Interviewer: The target is a DUF3019 domain-containing protein from Bowmanella.

Target sequence: MLLLGFATNANQAPAQLLVSPDTCVTINKGRTCYTQVSIEWHLPQTGDYCLFLAGLSEPLACWQNRQQGNWQFEFSSSTSTTLLLKQGNEVLLSQEIQVNWVYESQRRKRNWRLF

Starting binder: QHKHKFSFFPNNPEDRRILKKVMKKDPKYKKAFDEILSRAESAKEFIRLVKESKDFQEMLDEYMKLYEEEHQ

Modelled complex:
């Protein structure tokens, strides 16, 4: 059994969408967070696949007759956003890029705008 | 198996410029910034360490002060 160092992974990589970084931290809420994001995907079957940001109809990138791929793009958003790897209209893999912040707005006191 | 890294970057050139000005005011700010970024292994841990760091919090207070002055 020499597949030892790679037990379950020795056969093939599992289906996955890897995103780095998967979290963009800005200074305070509502600010646009900018980062270059690298993605890498693997699927067990060769096919035609496209990568999307959720809510947008135009893909970031597409691959033909592939079972893995990678892409880099400039992420800019004030809110968390989901990446989708699709085959046709079917979402096969998804990963979220989170937007967090380190500073709470210091409005002198909390305002009761909702009940 | 490798943990995902997070990105902490002021979200536009103006934010980077203001933060740079704040760090020039006192070397403790850059020291706190670099130390926490090197220690944090996740965004959640980074945010927690920032909340526990007096120097980092002071840096952010100075940043917000300058930001508000420039946007008044």

Designer: Nothing here is measured: every structure and outcome is a computed prediction.

Interviewer: What is the expected binding outcome of Leu60→Ile?

Designer: Probably unchanged binding. In the binder's fourth helix, either hydrophobic side chain rests against the target's Val102 and Tyr103. Leucine stays.

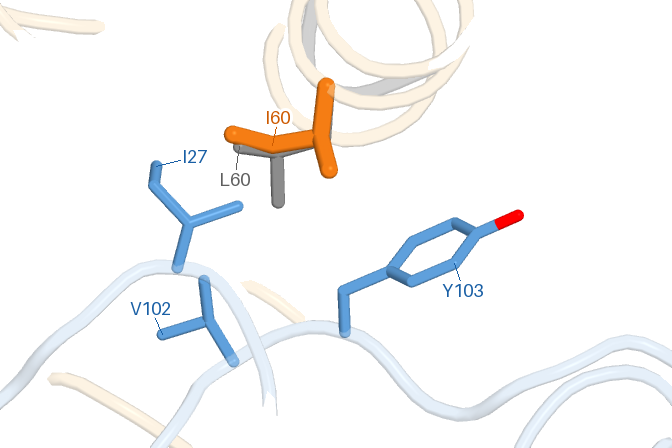
Leu60→Ile near target Ile27, Val102 and Tyr103, with the old side chain gray, the new one orange and the target blue. Only one of the repeated predictions is pictured each time, with dashes for its possible hydrogen bonds; the description keeps to bonds found in a majority of the models.

Interviewer: Would ordering Phe8→Ile + Leu60→Ile give me a better binder?

Designer: No, an equivalent one is predicted, so neither is kept. Phe8, in the binder's N-terminal loop, covers the target's Val25, Thr26, Ile27 and Val102. Ile8 lets go, but neighboring Phe9 takes over Val25 through Ile27 and Ile60 also reaches Ile27, which may compensate.

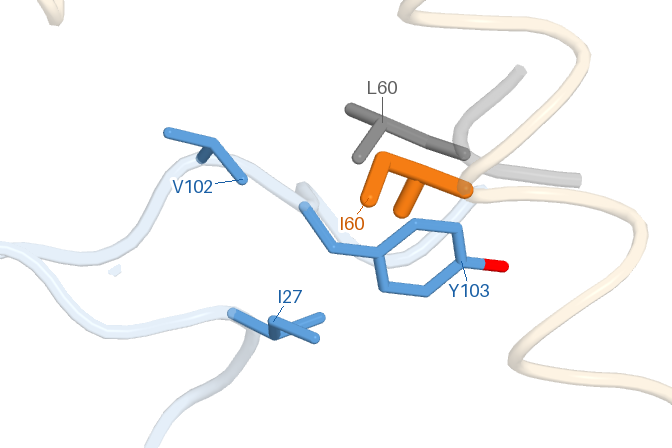
Leu60→Ile beside target Ile27, Val102 and Tyr103.

Interviewer: Does Phe9→Lys + Gln57→Asn strengthen the binder's hold?

Designer: No, predicted binding stays roughly where it was. Phe9 only grazes the target's Val25 and Tyr34, and lysine still grazes Tyr34. Shortening Gln57 in the fourth helix removes a faint contact with target Val102. There seems little to lose, and both edits are dropped.

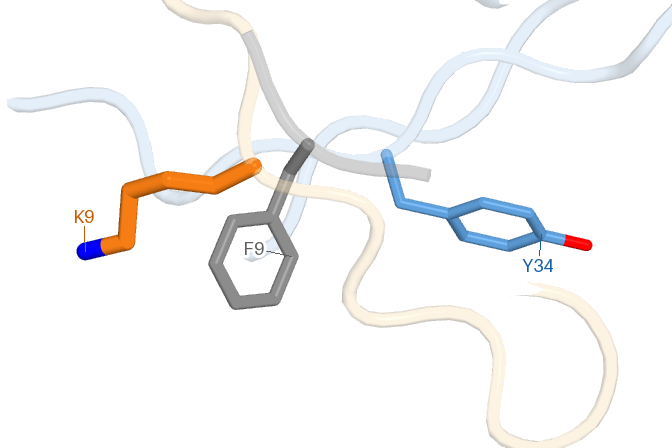
Phe9→Lys near target Tyr34.

Interviewer: What should I expect from Asp15→Gln + Asp61→Asn?

Designer: Probably diminished binding, so both are discarded. Neutral glutamine in the first helix loses Asp15's salt bridge to target Arg31, and binder Tyr63 loses its hydrogen bond to that arginine. Asn61, in the fourth helix, preserves the hydrogen bond to target Tyr103. That points toward position 15, though it isn't tested alone.

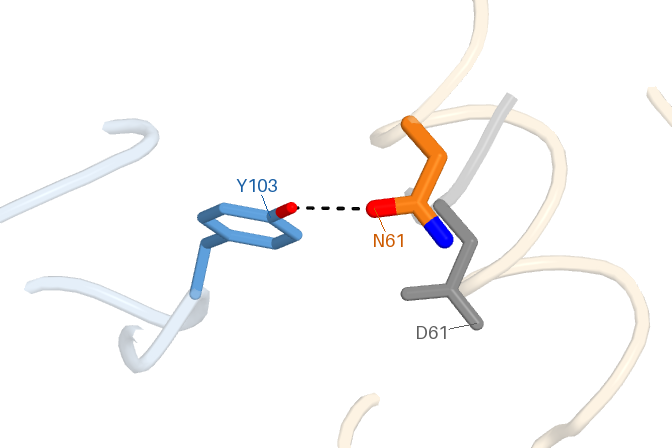
Asp61→Asn beside target Tyr103.

Interviewer: Would Phe8→Ile + Asn11→Glu make a better binder?

Designer: No, the prediction is an equivalent one, and neither carries forward. Ile8 merely brushes target Val25, and the loop's contact with target Tyr34 fades as Asn11 becomes glutamate. Again Phe9 steps in, against the target's Thr26, Ile27 and Val102, suggesting an adaptable loop.

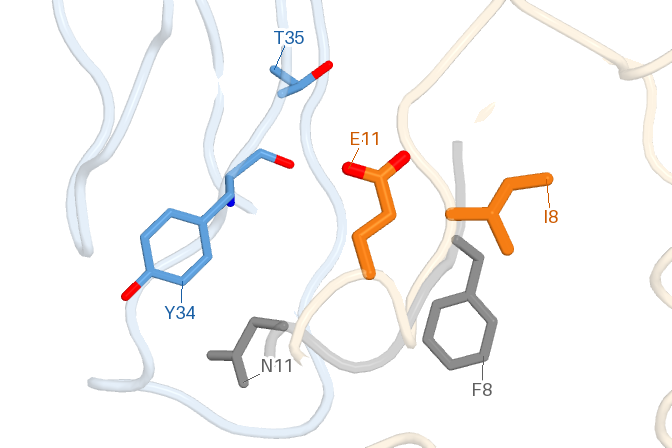
Asn11→Glu and Phe8→Ile with target Tyr34 and Thr35, the old binder overlaid on the new pose.

Interviewer: Does Val50→Tyr tighten the grip?

Designer: No, modelled binding gets weaker, so valine stays. This third-helix residue sits against target Val102. Tyrosine keeps that contact and adds a hydrogen bond to Val102's backbone, so the contacts don't explain the decline. The ring may be too bulky.

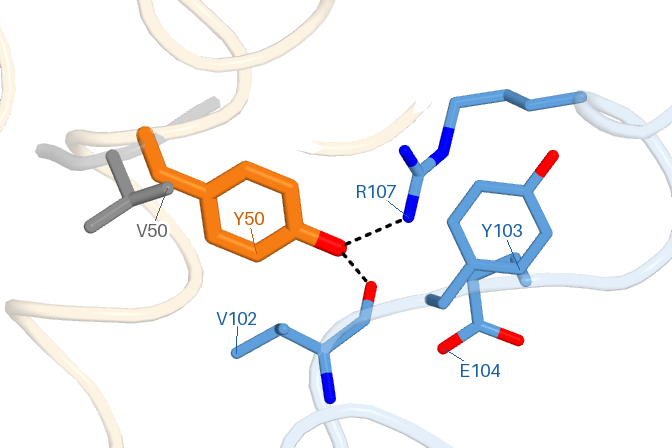
Val50→Tyr among target Val102, Tyr103, Glu104 and Arg107.

Interviewer: What is the likely outcome of Asn11→Tyr + Phe46→Arg?

Designer: Probably diminished binding; both are rejected. Phe46, in the third helix, lies against the target's Val25 and Val102, whereas arginine hardly reaches Val25. A charge plausibly suits those valines poorly. Tyr11 also trades target Tyr34 for Thr35 and Gln36, and the binder moves, breaking Ser7's backbone hydrogen bonds to target Thr23 and Val25.

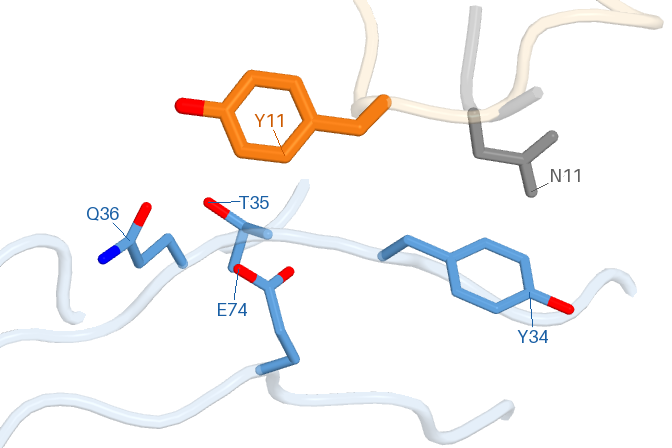
Asn11→Tyr with target Tyr34, Thr35, Gln36 and Glu74, the old binder overlaid on the new pose.

Interviewer: Would ordering Pro10→Asn get me a better binder?

Designer: Yes, a better one is predicted, and it becomes the best design so far. The loop's proline only skims target Ile27. Asparagine hydrogen-bonds to the backbone of target Thr32 and takes over the Tyr34 contact from binder Asn11. Its amide offers hydrogen bonding that proline's ring cannot, which likely helps.

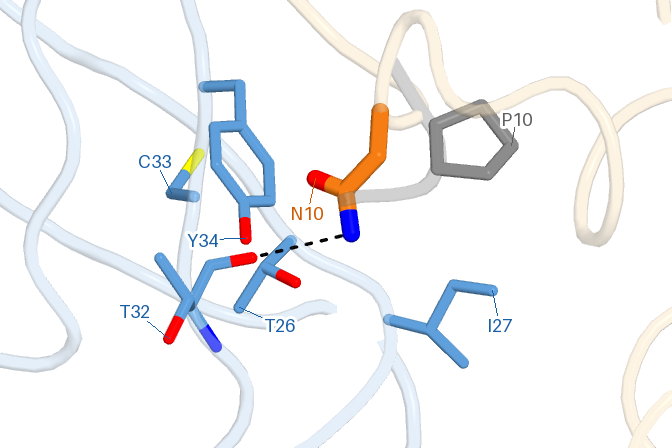
Pro10→Asn among target Thr26, Ile27, Thr32, Cys33 and Tyr34.

Interviewer: Does His4→Ser + Ala43→Thr strengthen binding?

Designer: No, it is predicted to weaken, and neither stays. Position 4 loses its backbone hydrogen bond to target Ser20, and binder Lys5 and Phe6 release target Asp22 and Thr23. In the third helix, Thr43 meets Thr23 as alanine does. Either edit might unsettle the loop.

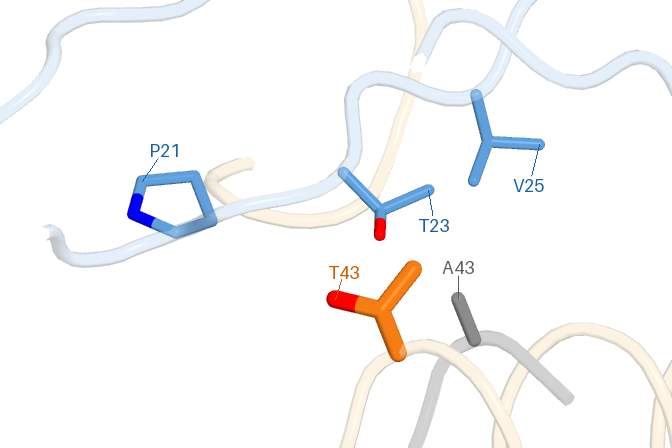
Ala43→Thr near target Pro21, Thr23 and Val25.

Interviewer: What is expected of Phe9→Tyr + Ile36→Thr?

Designer: Probably improved binding, making this the best design so far. Phe9 leans on target Ile27, while tyrosine only lightly touches Val25, Ile27 and Tyr34. Position 36, in the second helix, has no lasting target contact either way. But the binder resettles: Ser7's backbone leaves target Thr23 and bonds to Thr35, while Phe8 and Asn10 pair backbones with target Val25. This new alignment along the strand may explain the gain.

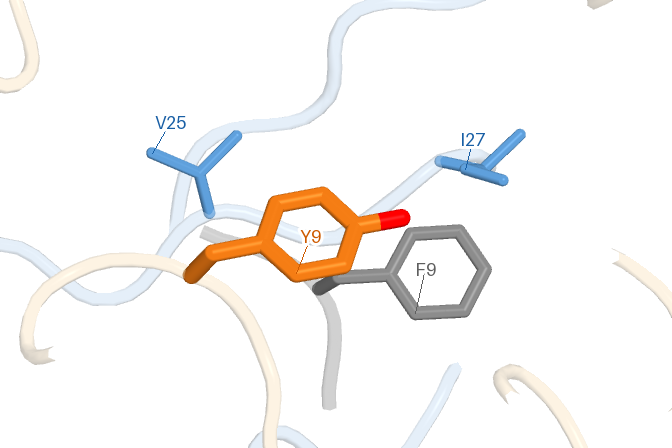
Phe9→Tyr with target Val25 and Ile27, the old binder overlaid on the new pose.

Interviewer: Would Leu19→Arg + Glu69→Lys give me something better?

Designer: Yes, a better binder by prediction, and both join the best design so far. Leu19, in the first helix, grazes target Ile27, but neither Arg19 nor fourth-helix Lys69 holds the target. Binder Tyr9 settles onto Ile27 and Tyr63 bonds to target Arg31, while Asp15 loses its salt bridge. Any benefit seems indirect.

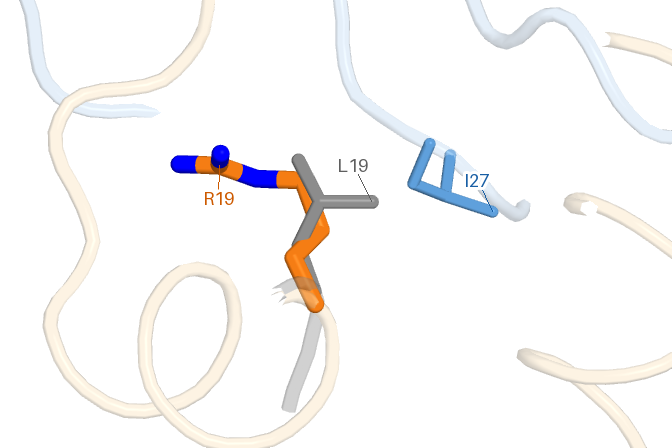
Leu19→Arg near target Ile27.

Interviewer: Does Glu14→Asp strengthen the hold?

Designer: No, computed binding barely changes, so glutamate stays. This first-helix position now supplies the salt bridge to target Arg31, and the shorter acid makes it too.

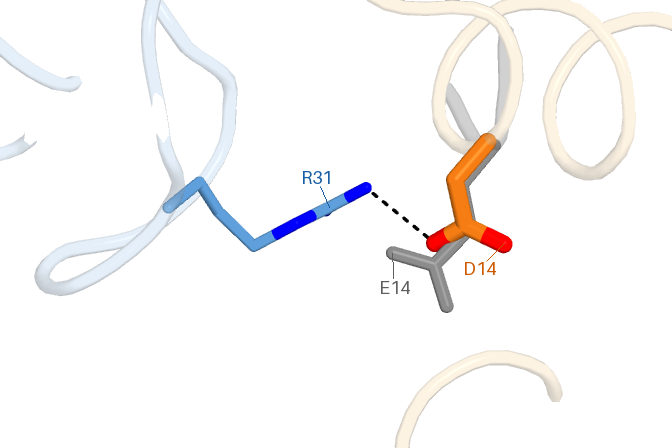
Glu14→Asp beside target Arg31.

Interviewer: What is the expected outcome of Tyr9→Gly + Tyr67→Phe?

Designer: Probably greatly diminished binding; both are discarded. Phe67, in the fourth helix, still lies along target Arg31. Gly9 pairs backbones with target Val25 but has no ring to cover Ile27. The loop slips back toward target Thr23, pulling Phe6 off target Gln36 and Gln72, and Ser7 off Thr35. Glycine's flexibility may contribute.

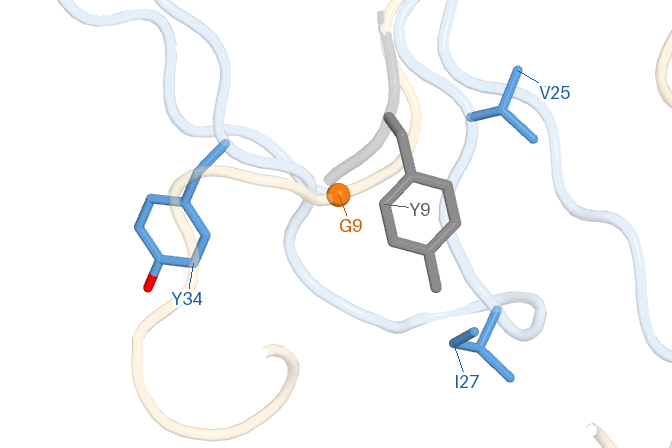
Tyr9→Gly near target Val25, Ile27 and Tyr34.

Interviewer: Would Tyr9→Phe alone give a better binder?

Designer: No, a far worse one is predicted, so tyrosine stays. Phenylalanine still covers target Ile27, yet the loop slips back, with the same losses at Phe6 and Ser7. Only a hydroxyl differs, and the contacts don't reveal its role. Since lysine was tolerated earlier, alongside Gln57→Asn, the preference may be specific to the newer alignment.

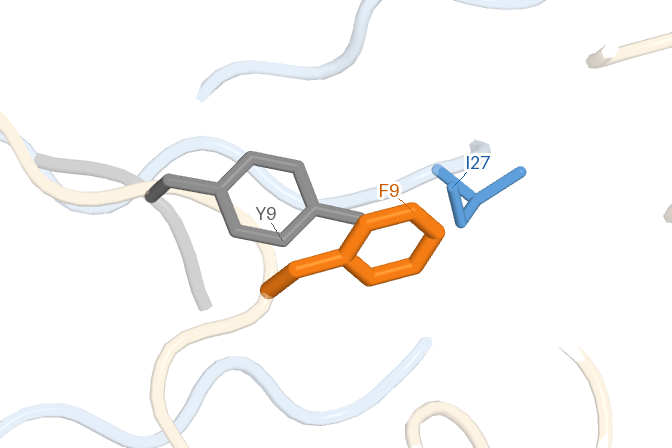
Tyr9→Phe with target Ile27, the old binder overlaid on the new pose.

Interviewer: Does Lys3→His + Glu14→Pro strengthen binding?

Designer: No, predicted binding gets much weaker, and both are dropped. Position 3, near the binder's N-terminus, has no stable target contact before or after. Proline removes the salt bridge to target Arg31 and could distort the first helix, making it the likelier cause. The loop again retreats toward target Thr23.

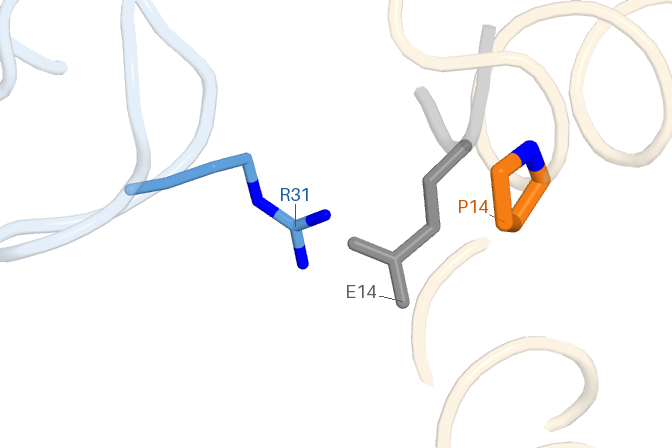
Glu14→Pro near target Arg31.

Interviewer: What should I expect from Asn10→Met + Met64→Asp?

Designer: Probably much weaker binding, so neither is kept. Asn10 hydrogen-bonds to the backbones of target Val25, Thr32 and Tyr34 and nestles against Thr26 and Cys33. Methionine, lacking the side-chain amide, touches only Ile27. In the fourth helix, Asp64 keeps target Tyr103, loses Asn28, and gains a hydrogen bond to Ser105 and a salt bridge to Arg107. These apparently cannot compensate as the loop slips back.

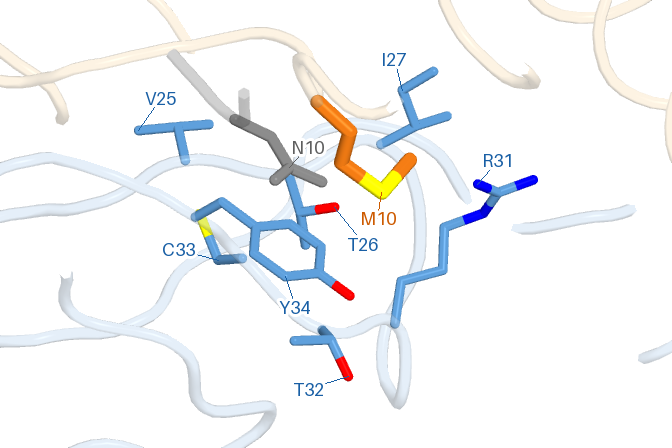
Asn10→Met among target Val25, Thr26, Ile27, Arg31, Thr32, Cys33 and Tyr34.

Interviewer: Which design is best overall?

Designer: The one carrying Phe9→Tyr + Pro10→Asn + Leu19→Arg + Ile36→Thr + Glu69→Lys. It is predicted to bind far better than the start, with a confidently modelled interface.

Its sequence: QHKHKFSFYNNNPEDRRIRKKVMKKDPKYKKAFDETLSRAESAKEFIRLVKESKDFQEMLDEYMKLYEKEHQ

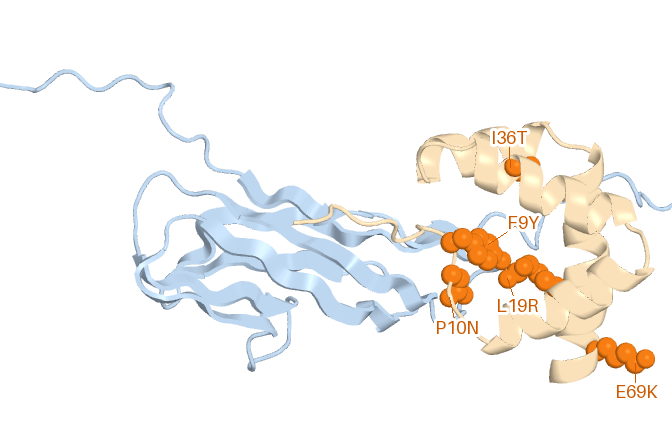
The whole final complex, target pale blue and binder pale orange, with side chains that differ from the start as orange spheres.

Interviewer: What does this target want from a binder?

Designer: The predictions favor a loop at binder positions 6 to 12 that hydrogen-bonds to the target's backbone at Val25, Thr32 and Tyr34, with Phe6 against target Gln36, Ser38 and Gln72. Asparagine at 10 and tyrosine at 9 have the clearest support, each from a single edit.

They also favor hydrophobic cover for the target's Val25, Ile27 and Val102: Phe46, a compact Val50, and leucine or, in the earlier alignment, isoleucine at 60. Target Arg31 suits a nearby acid, either glutamate or aspartate at 14, with binder Tyr63 and Tyr67 alongside.

They disfavor phenylalanine at 9 in the newer alignment and tyrosine at 50. Less certainly, since these come from paired edits, avoid glycine at 9, methionine at 10, arginine at 46 and removing the acid that meets target Arg31.